# An antibody Fv against bacterial glutaredoxin, edit by edit

Our target was a bacterial glutaredoxin: MAKVLTYTVDYCPYCKKAKALLRDKGVDFEDIDITANEDEMREKLSGITGGRTTVPQIFINGVHVGGYTDLKALNDSGKLDEMLAQ

Our starting binder was this antibody Fv: VH: EVQLVQSGAEVKKPGSSVKVSCKASGGSFRRNGYSWVRQAPGQGLEWMGVISIRYGITDYAQKFQGRVTITADESTSTAYMELSSLRSEDTAVYYCARGSREGGPNALAYWGQGTLVTVSS VL: NFMLTQPHSVSESPGKTVTISCTRSSGSFGYAHAQWYQQRPGSAPTTVIYRNSNRPSGVPDRFSGSIDSSSNSASLTISGLKTEDEADYYCQSELESSFYAVFGGGTKLTVL

Predicted complex (target, then binder):
């Protein structure tokens, strides 16, 4: 089964949307809630995403997918289901 | 210390509007979310809506959609709730509340003192 | 949209333990958290539990919260019941995909 990882903040509405999308697809994902040390963790995100400091950030099988809009685009096109089947 | 101080009681006529203010002190206004909750006499708590200021997002209860507007003014650290087309059943105490940092904008940690709005002819 | 259902009232004797239930009609408490508020007559509400089980500073540890995923319910438990615990108690939660929130109808706790 695909390994899905999210980095999120509790005040972020797109974080809620991303997690809800994954749940609707029946995906078991690990959520890293960065709310408590947001400034430090956003810098870490820059390093592992090639420059992104925003939330949410989604990884599928170690591959950086992007944020919510990227995840939604993959879902709308059917490509997300292909990635999750790996 | 987080404090939420609301504007004073108001008496309104049916068909008019009311705008209740909620001045926040202590902490970062922009990072926080503010909810509005009302309570009619003898009734329970009723969620009206929320603003997440940094992200510019509002959500409103379906019952109030089209009549309620929640806004914020960062320069004065003040949240507002405006309810239009008032009816007698809108008579209630209106509370503002702030979310906890760890729980998000609806994990309400701090409550204003309440504002009584009376709608009568 | 979803509903939160609470019993209208509960009662128990001083020193005993009471549990107030809150059942969610759709969505999951496992993903959307439960909050609990206390309101004494004539006062603004105060928070006793947030995010299912966390107590704000100043709330006694005899107040505890839990969820049960199988029944999709949240519970507020008050042990060592005191007469000052007599109040209305409201559960609250939000949609999984937005900040749209709902309160339960409230439960009047009577301490006899």
């Amino acid at each position: 089964m695909a390994k899905v990882l999210t980095y999120t903040v509790d005040y972020c509405p797109y974080c809620k949307k991303a997690k809800a999308l994954l749940r609707d697809k029946g995906v078991d994902f690990e959520d890293i809630d960065i709310t408590a040390n947001e400034d430090e963790m956003r810098e870490k995100l820059s390093g592992i995403t090639g420059g992104r400091t925003t939330v949410p950030q989604i990884f599928i099988n170690g591959v950086h997918v992007g944020g919510y809009t990227d995840l939604k685009a993959l879902n709308d096109s059917g490509k997300l289901d292909e990635m999750l089947a790996q | 210390e987080v404090q939420l101080v609301q504007s004073g009681a108001e008496v309104k006529k049916p068909g008019s509007s009311v705008k209740v203010s909620c001045k926040a002190s202590g902490g970062s206004f922009r990072r926080n979310g503010y909810s509005w909750v009302r309570q009619a006499p003898g009734q329970g708590l009723e969620w009206m809506g929320v603003i997440s200021i940094r992200y510019g997002i509002t959500d409103y209860a379906q019952k109030f959609q089209g009549r309620v507007t929640i806004t914020a003014d960062e320069s004065t650290s003040t949240a507002y709730m405006e309810l239009s087309s008032l009816r007698s059943e809108d008579t209630a105490v209106y509370y503002c509340a702030r979310g906890s940092r760890e729980g998000g904008p609806n994990a309400l940690a701090y409550w204003g003192q309440g504002t009584l709005v009376t709608v009568s002819s | 949209n979803f509903m939160l259902t609470q019993p209208h009232s509960v009662s128990e004797s001083p020193g005993k333990t009471v549990t107030i239930s809150c059942t969610r009609s759709s969505g999951s408490f496992g993903y959307a958290h439960a909050q609990w508020y206390q309101q004494r007559p004539g006062s603004a509400p105060t928070t006793v539990i947030y995010r299912n089980s966390n107590r704000p500073s100043g709330v006694p540890d005899r107040f505890s919260g839990s969820i049960d995923s199988s029944s999709n319910s949240a519970s507020l438990t008050i042990s060592g019941l005191k007469t000052e615990d007599e109040a209305d108690y409201y559960c609250q939660s939000e949609l999984e995909s937005s900040f749209y929130a709902v309160f339960g109808g409230g439960t009047k706790l009577t301490v006899l």

All the structures and effects on binding that follow are a prediction model's best guesses, and none was measured. Binder residues carry H: or L: for the heavy or light chain, target residues carry no prefix, and numbering is sequential along each chain.

Let's begin with the site. At its center, a loop bearing Asp10, Tyr11 and Cys12 ran into a helix at Pro13 and Tyr14. Further along came the basic residues Lys16, Lys17 and Arg23, while another helix presented Glu38, Asp39 and Arg42. In each round, a script edited the best design so far, which I'll call the template, and the variant was compared with it.

## The charged flanks

Round 1 tried L:Glu94Trp in CDR-L3. With this edit engineered in, the target was predicted to find the binder a far looser partner. The glutamate had formed a salt bridge with Lys16, and with tryptophan the model could not place the binder reliably. Losing the charge, adding a bulky ring, or both may have been responsible. The starting design remained the template.

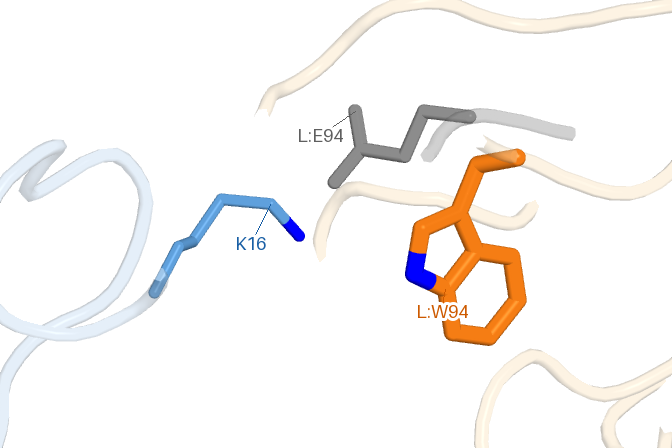
Here is L:Glu94Trp beside Lys16, with the old side chain in gray, the new one in orange and the target in blue. The close-ups each come from a single predicted structure, whose polar contacts are dashed; a bond that most other predictions lack is treated as absent in the text.

Round 2 paired H:Asn32Met in CDR-H1 with H:Arg54Ile in CDR-H2, and the predicted effect on binding was favorable. H:Asn32 had only grazed Tyr11, while H:Arg54 had paired with Glu38 but also sat near the positive Arg42. Neither new side chain held a steady contact. Elsewhere, H:Arg101 gained a salt bridge to Glu38 and rested against Tyr11, H:Tyr55 reached Tyr14, and H:Ser52 lost its hydrogen bond to the Tyr11 backbone. Relief of charge repulsion is a plausible reason, though we cannot credit either edit alone. Both entered the template.

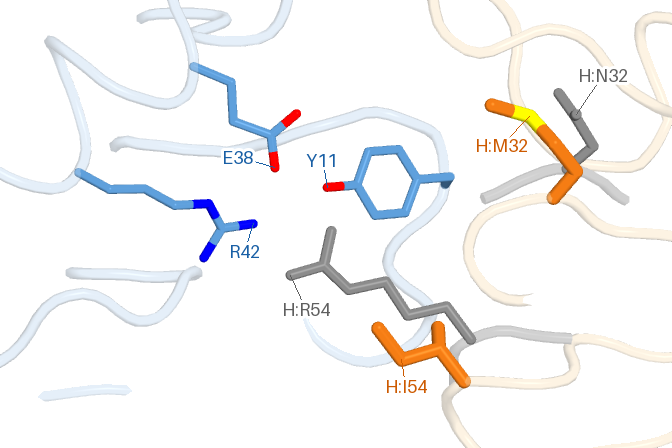
H:Arg54Ile and H:Asn32Met are shown with Tyr11, Glu38 and Arg42.

## The surface around Pro13

In round 3, H:Ile57Tyr probably improved binding, according to the model. This CDR-H2 position lay against Pro13 both before and after, so the contacts alone did not explain the gain. Aromatic rings often stack well on proline, which may have helped here. The tyrosine was carried forward.

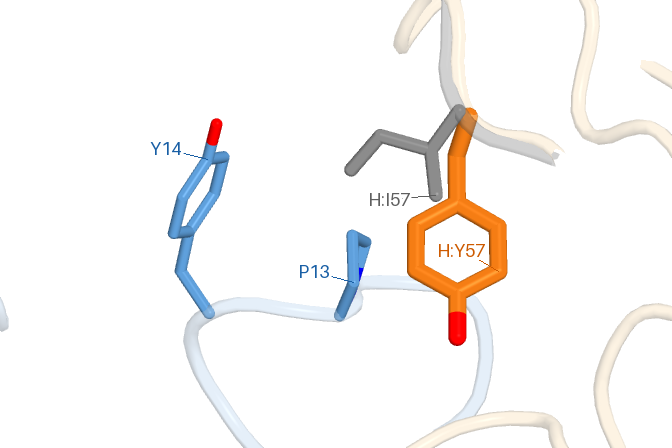
H:Ile57Tyr appears beside Pro13 and Tyr14.

Round 4 combined H:Met32Leu in CDR-H1 with L:Phe99Asp in CDR-L3. The variant's predicted affinity, set against the template, came out far behind. H:Met32 had no lasting contact, whereas L:Phe99 had covered Tyr11, Cys12, Pro13 and Lys16. No convincing complex emerged after the edits. I would suspect the charge placed on a largely nonpolar patch, although the pair did not isolate it. Neither edit was kept.

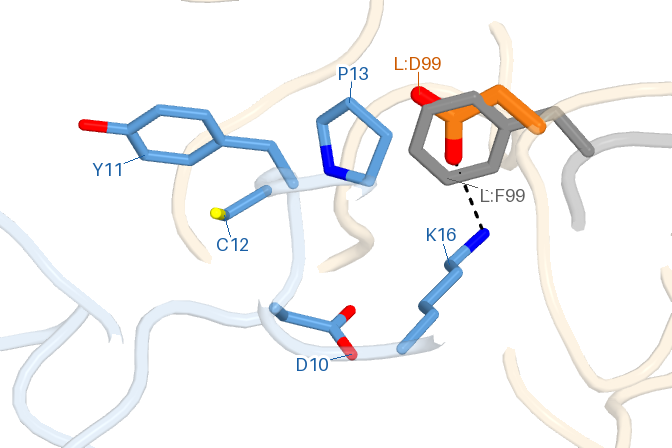
L:Phe99Asp is shown among Asp10, Tyr11, Cys12, Pro13 and Lys16.

With L:Phe99Ile, in round 5, modelled binding came out weaker than for the template, which stayed in place. Of the phenylalanine's packing partners, isoleucine retained only Pro13. H:Tyr55 also left Tyr14, although H:Tyr57 met Lys17, H:Pro105 met Tyr11 and L:His33 hydrogen-bonded to Asp10. Being hydrophobic was apparently not enough at this position, where a broad ring could span more of the surface.

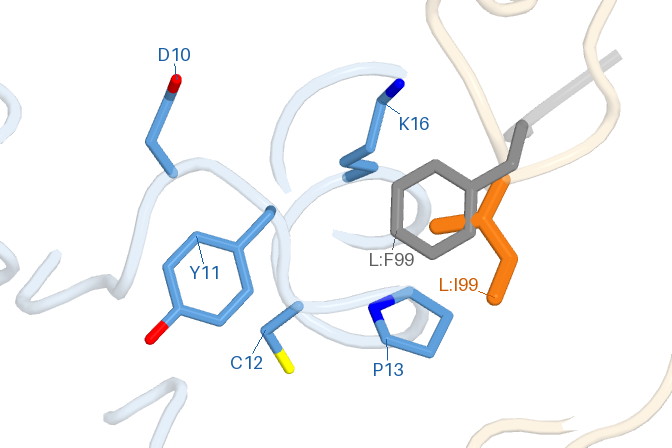
L:Phe99Ile is drawn with Asp10, Tyr11, Cys12, Pro13 and Lys16.

For round 6, our model suggested that H:Tyr55Ile greatly hindered recognition of the target. This CDR-H2 tyrosine had stretched across Tyr11, Cys12, Pro13 and Tyr14, and without it the binder's placement became uncertain. A shorter, branched side chain presumably could not cover the same ground. The template kept its tyrosine.

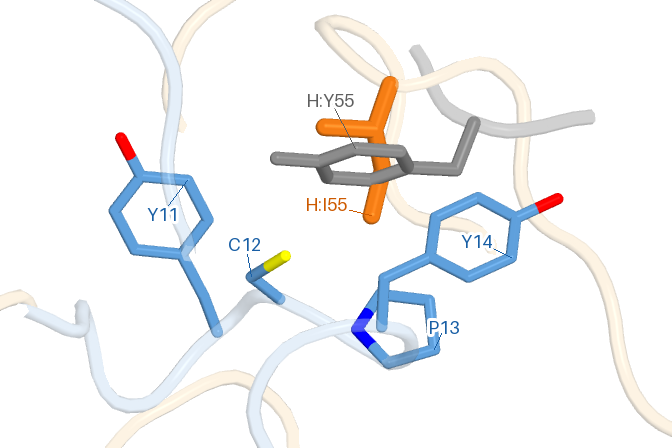
H:Tyr55Ile appears with Tyr11, Cys12, Pro13 and Tyr14.

## CDR-L3 and the basic helix

Round 7 engineered L:Ser98Phe into CDR-L3, and the target was expected to find this binder a looser partner. The serine had made a backbone hydrogen bond with Lys16, while phenylalanine merely brushed Lys16 and Lys17. H:Arg101 gained a hydrogen bond to the Thr35 backbone, evidently without making up the difference. A small residue may let CDR-L3 sit close against the helix. The edit was dropped.

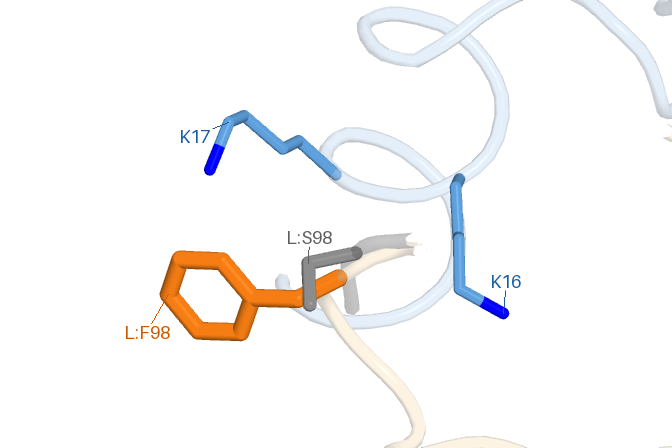
L:Ser98Phe is shown next to Lys16 and Lys17.

Round 8 brought together H:Gly104Asn in CDR-H3 and L:Ser98Asp, and the computed effect on binding was strongly detrimental. Like the glycine before it, H:Asn104 only skimmed Asp10 and Tyr11. L:Asp98 lost the backbone hydrogen bond to Lys16 and formed no salt bridge with either lysine, so a nearby opposite charge was no guarantee of pairing. Meanwhile, H:Ile54 settled against Tyr11 and L:Arg51 lost its bridge to Asp33. The missing bonds or the loss of glycine's flexibility could have contributed. The template stood.

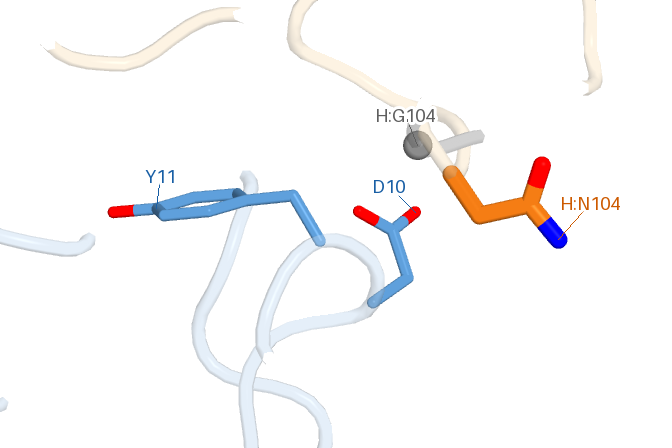
H:Gly104Asn is drawn beside Asp10 and Tyr11.

In round 9, L:Glu96Arg with L:Ser98Lys probably impaired binding severely, going by the prediction. L:Glu96 had lightly touched Lys16, Ala20 and Arg23, and L:Ser98 had held its backbone bond to Lys16. The variant gave no trustworthy bound arrangement. Two new positive side chains facing a basic helix suggest repulsion, but every replacement of L:Ser98, whatever its charge, had appeared in a poorer variant, so losing serine may also have mattered. Both edits were discarded.

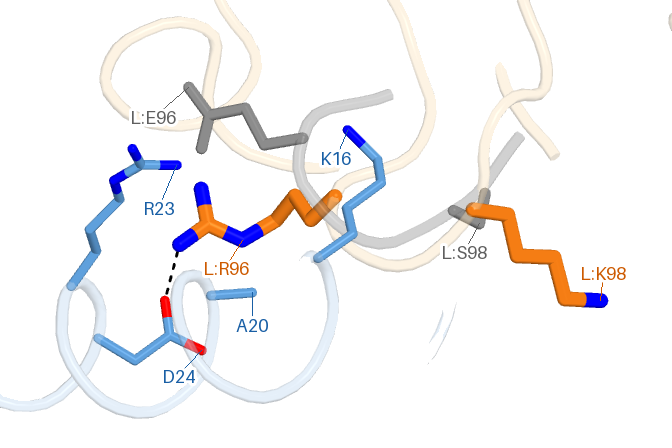
L:Glu96Arg and L:Ser98Lys appear with Lys16, Ala20, Arg23 and Asp24.

## The center of the site

Round 10 made two CDR-H3 edits, H:Arg101Leu and H:Pro105Leu. Set against the template, the computed affinity fell far behind. The arginine had lain against Tyr11 and paired with Glu38, whereas leucine made only glancing contact with Asp10, Tyr11 and Thr35. H:Leu105 engaged Tyr11 more fully than proline had, but H:Tyr55 slipped off Tyr14. The lost salt bridge is a likely cost, though removing proline may also have loosened the loop. Neither edit went forward.

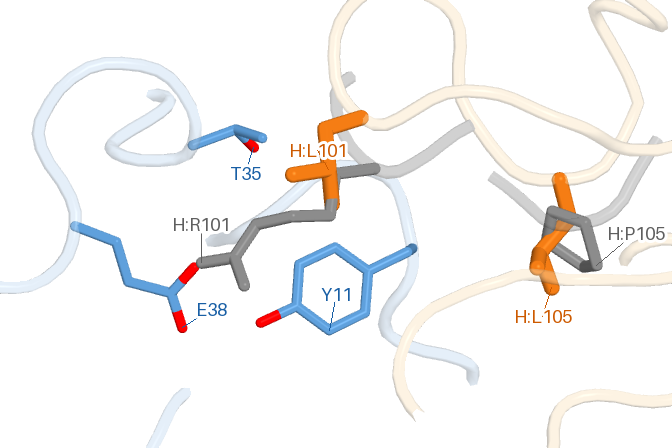
H:Arg101Leu and H:Pro105Leu are shown with Tyr11, Thr35 and Glu38.

With H:Tyr57Thr and L:Phe99Val, in round 11, predicted binding came out much weaker than for the template. Both rings had pressed on Pro13, with L:Phe99 also reaching Tyr11, Cys12 and Lys16. Given two small, branched replacements, the model found no dependable fit. That agreed with rounds 3 and 5, where each ring outdid isoleucine, but it did not tell us how to divide the loss. The template was unchanged.

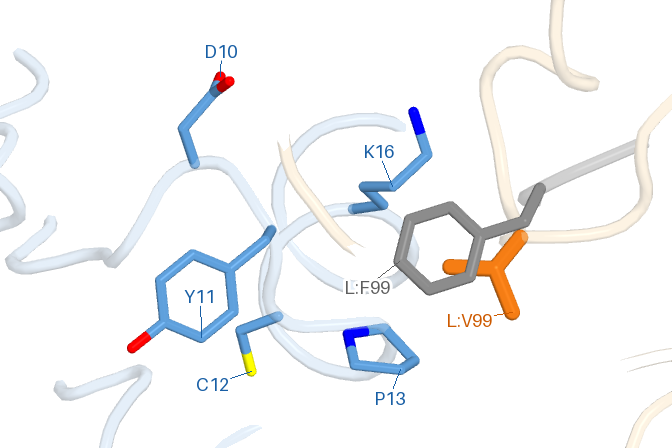
L:Phe99Val is shown amid Asp10, Tyr11, Cys12, Pro13 and Lys16.

## The rim near Ala20 and Arg23

In round 12, our model suggested that L:Tyr31Val, in CDR-L1, hindered recognition of the target. Tyrosine and valine both leaned on Arg23. Elsewhere, H:Arg101 gained packing against Thr35 and L:Arg51 lost its salt bridge to Asp33. An aromatic face can attract arginine's positive charge in a way valine cannot, which might account for the difference. The tyrosine stayed.

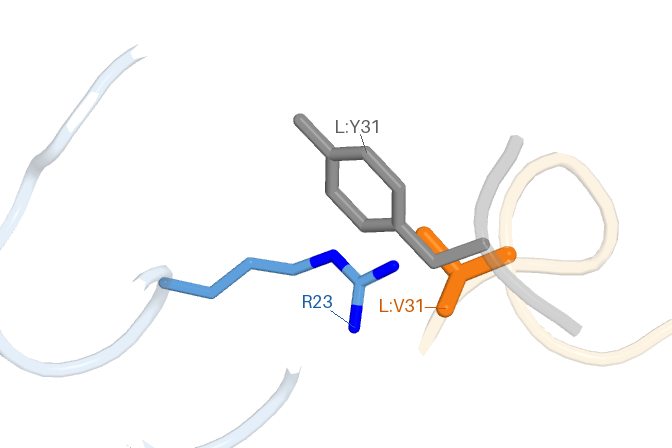
L:Tyr31Val is drawn next to Arg23.

Once L:Ser97Ile was engineered into CDR-L3, in round 13, the target was predicted to find the binder a looser partner. Serine had just brushed Lys16, Lys17 and Ala20, and isoleucine added only a faint touch on Pro13. The larger changes lay across the interface. H:Arg31 gained a salt bridge to Asp39, H:Tyr55 hydrogen-bonded to Arg42 and H:Pro105 met Tyr11, but H:Tyr55 left Tyr14 and H:Arg101 lost its bridge to Glu38. Perhaps the extra bulk shifted how the whole binder sat. The edit was set aside.

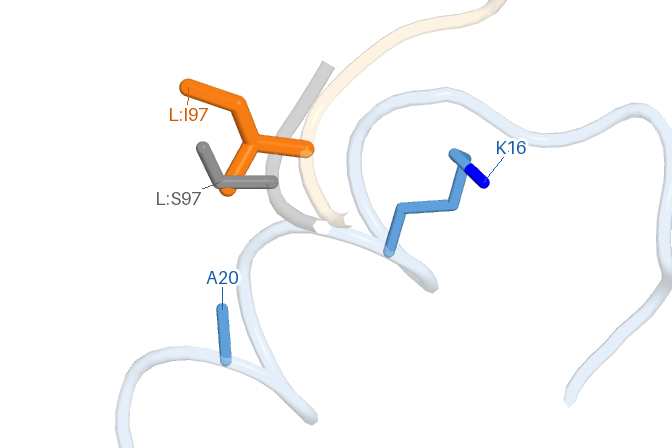
L:Ser97Ile appears alongside Lys16 and Ala20.

## The loop at Asp10 and Tyr11

Round 14 tried H:Ser52Val in CDR-H2, and its modelled effect on binding was favorable. The serine, whose hydrogen bond had gone in round 2, had no consistent partner, whereas valine nestled against Tyr11. H:Arg31 also gained packing on Tyr11 and Glu38 and a salt bridge to Asp39, while L:Arg51 gave up its bridges to Asp10 and Asp33. Trading an idle hydroxyl for nonpolar contact, together with the gains at H:Arg31, seems to have outweighed those losses. This variant became the template.

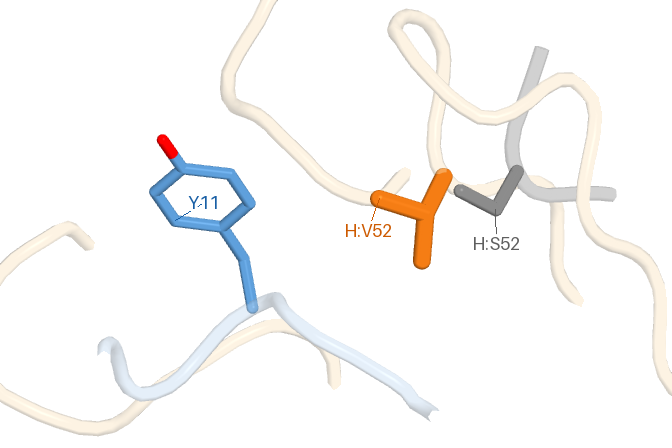
H:Ser52Val is shown beside Tyr11.

In round 15, H:Ser100Gly in CDR-H3 probably made little difference to binding, by the model's estimate. Serine had scarcely touched Asp10, and glycine kept no regular contact. H:Gly103 gained a backbone hydrogen bond to Asp10, while the hydrogen bonds from H:Arg101 to Thr35 and from L:Ser97 to Lys17 disappeared. The serine side chain apparently contributed little, and the template stayed as it was.

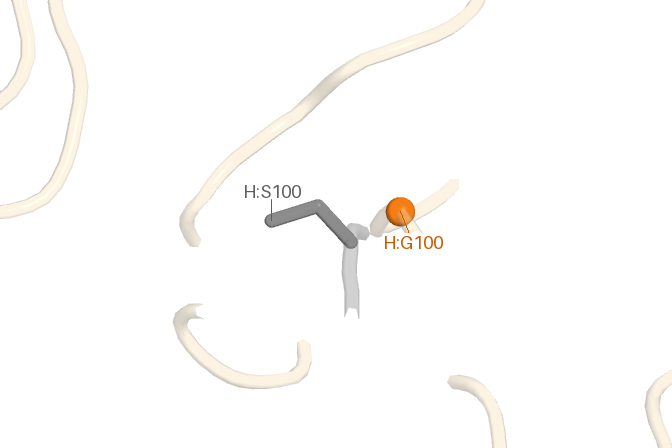
H:Ser100Gly is shown alone, with no target residue close enough to draw.

## The whole interface

The best design overall came from round 14 and carried H:Asn32Met, H:Ser52Val, H:Arg54Ile and H:Ile57Tyr. Its predicted binding was far better than that of the starting design, and its interface was modelled with confidence.

Here is its sequence: VH: EVQLVQSGAEVKKPGSSVKVSCKASGGSFRRMGYSWVRQAPGQGLEWMGVIVIIYGYTDYAQKFQGRVTITADESTSTAYMELSSLRSEDTAVYYCARGSREGGPNALAYWGQGTLVTVSS VL: NFMLTQPHSVSESPGKTVTISCTRSSGSFGYAHAQWYQQRPGSAPTTVIYRNSNRPSGVPDRFSGSIDSSSNSASLTISGLKTEDEADYYCQSELESSFYAVFGGGTKLTVL

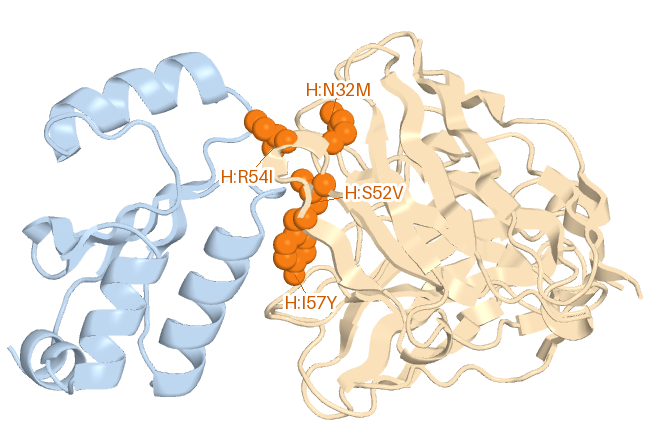
The whole final complex is shown with the target in pale blue, the binder in pale orange and the side chains that differ from the start as orange spheres.

So what did this target want from a binder? Above all, the predictions favored aromatic cover over the stretch from Tyr11 to Pro13, supplied by H:Tyr55, H:Tyr57 and L:Phe99. Compact nonpolar residues completed the packing around Tyr11 at H:Val52, H:Ile54 and H:Pro105, though only the valine was tested by itself.

On the flanks, the predictions favored complementary charges, with H:Arg31 facing Glu38 and Asp39, H:Arg101 facing Glu38, and L:Glu94 facing Lys16. They also preferred a ring at L:Tyr31 against Arg23, and small side chains at L:Ser97 and L:Ser98, where backbone hydrogen bonds reached Lys17 and Lys16.

As for what to avoid, the predictions argued against swapping the central rings for smaller side chains and against crowding CDR-L3 with bulk. More tentatively, since the evidence came from paired edits, they disfavored an acid on the central patch and positive charge beside the basic helix or at H:54, near Arg42.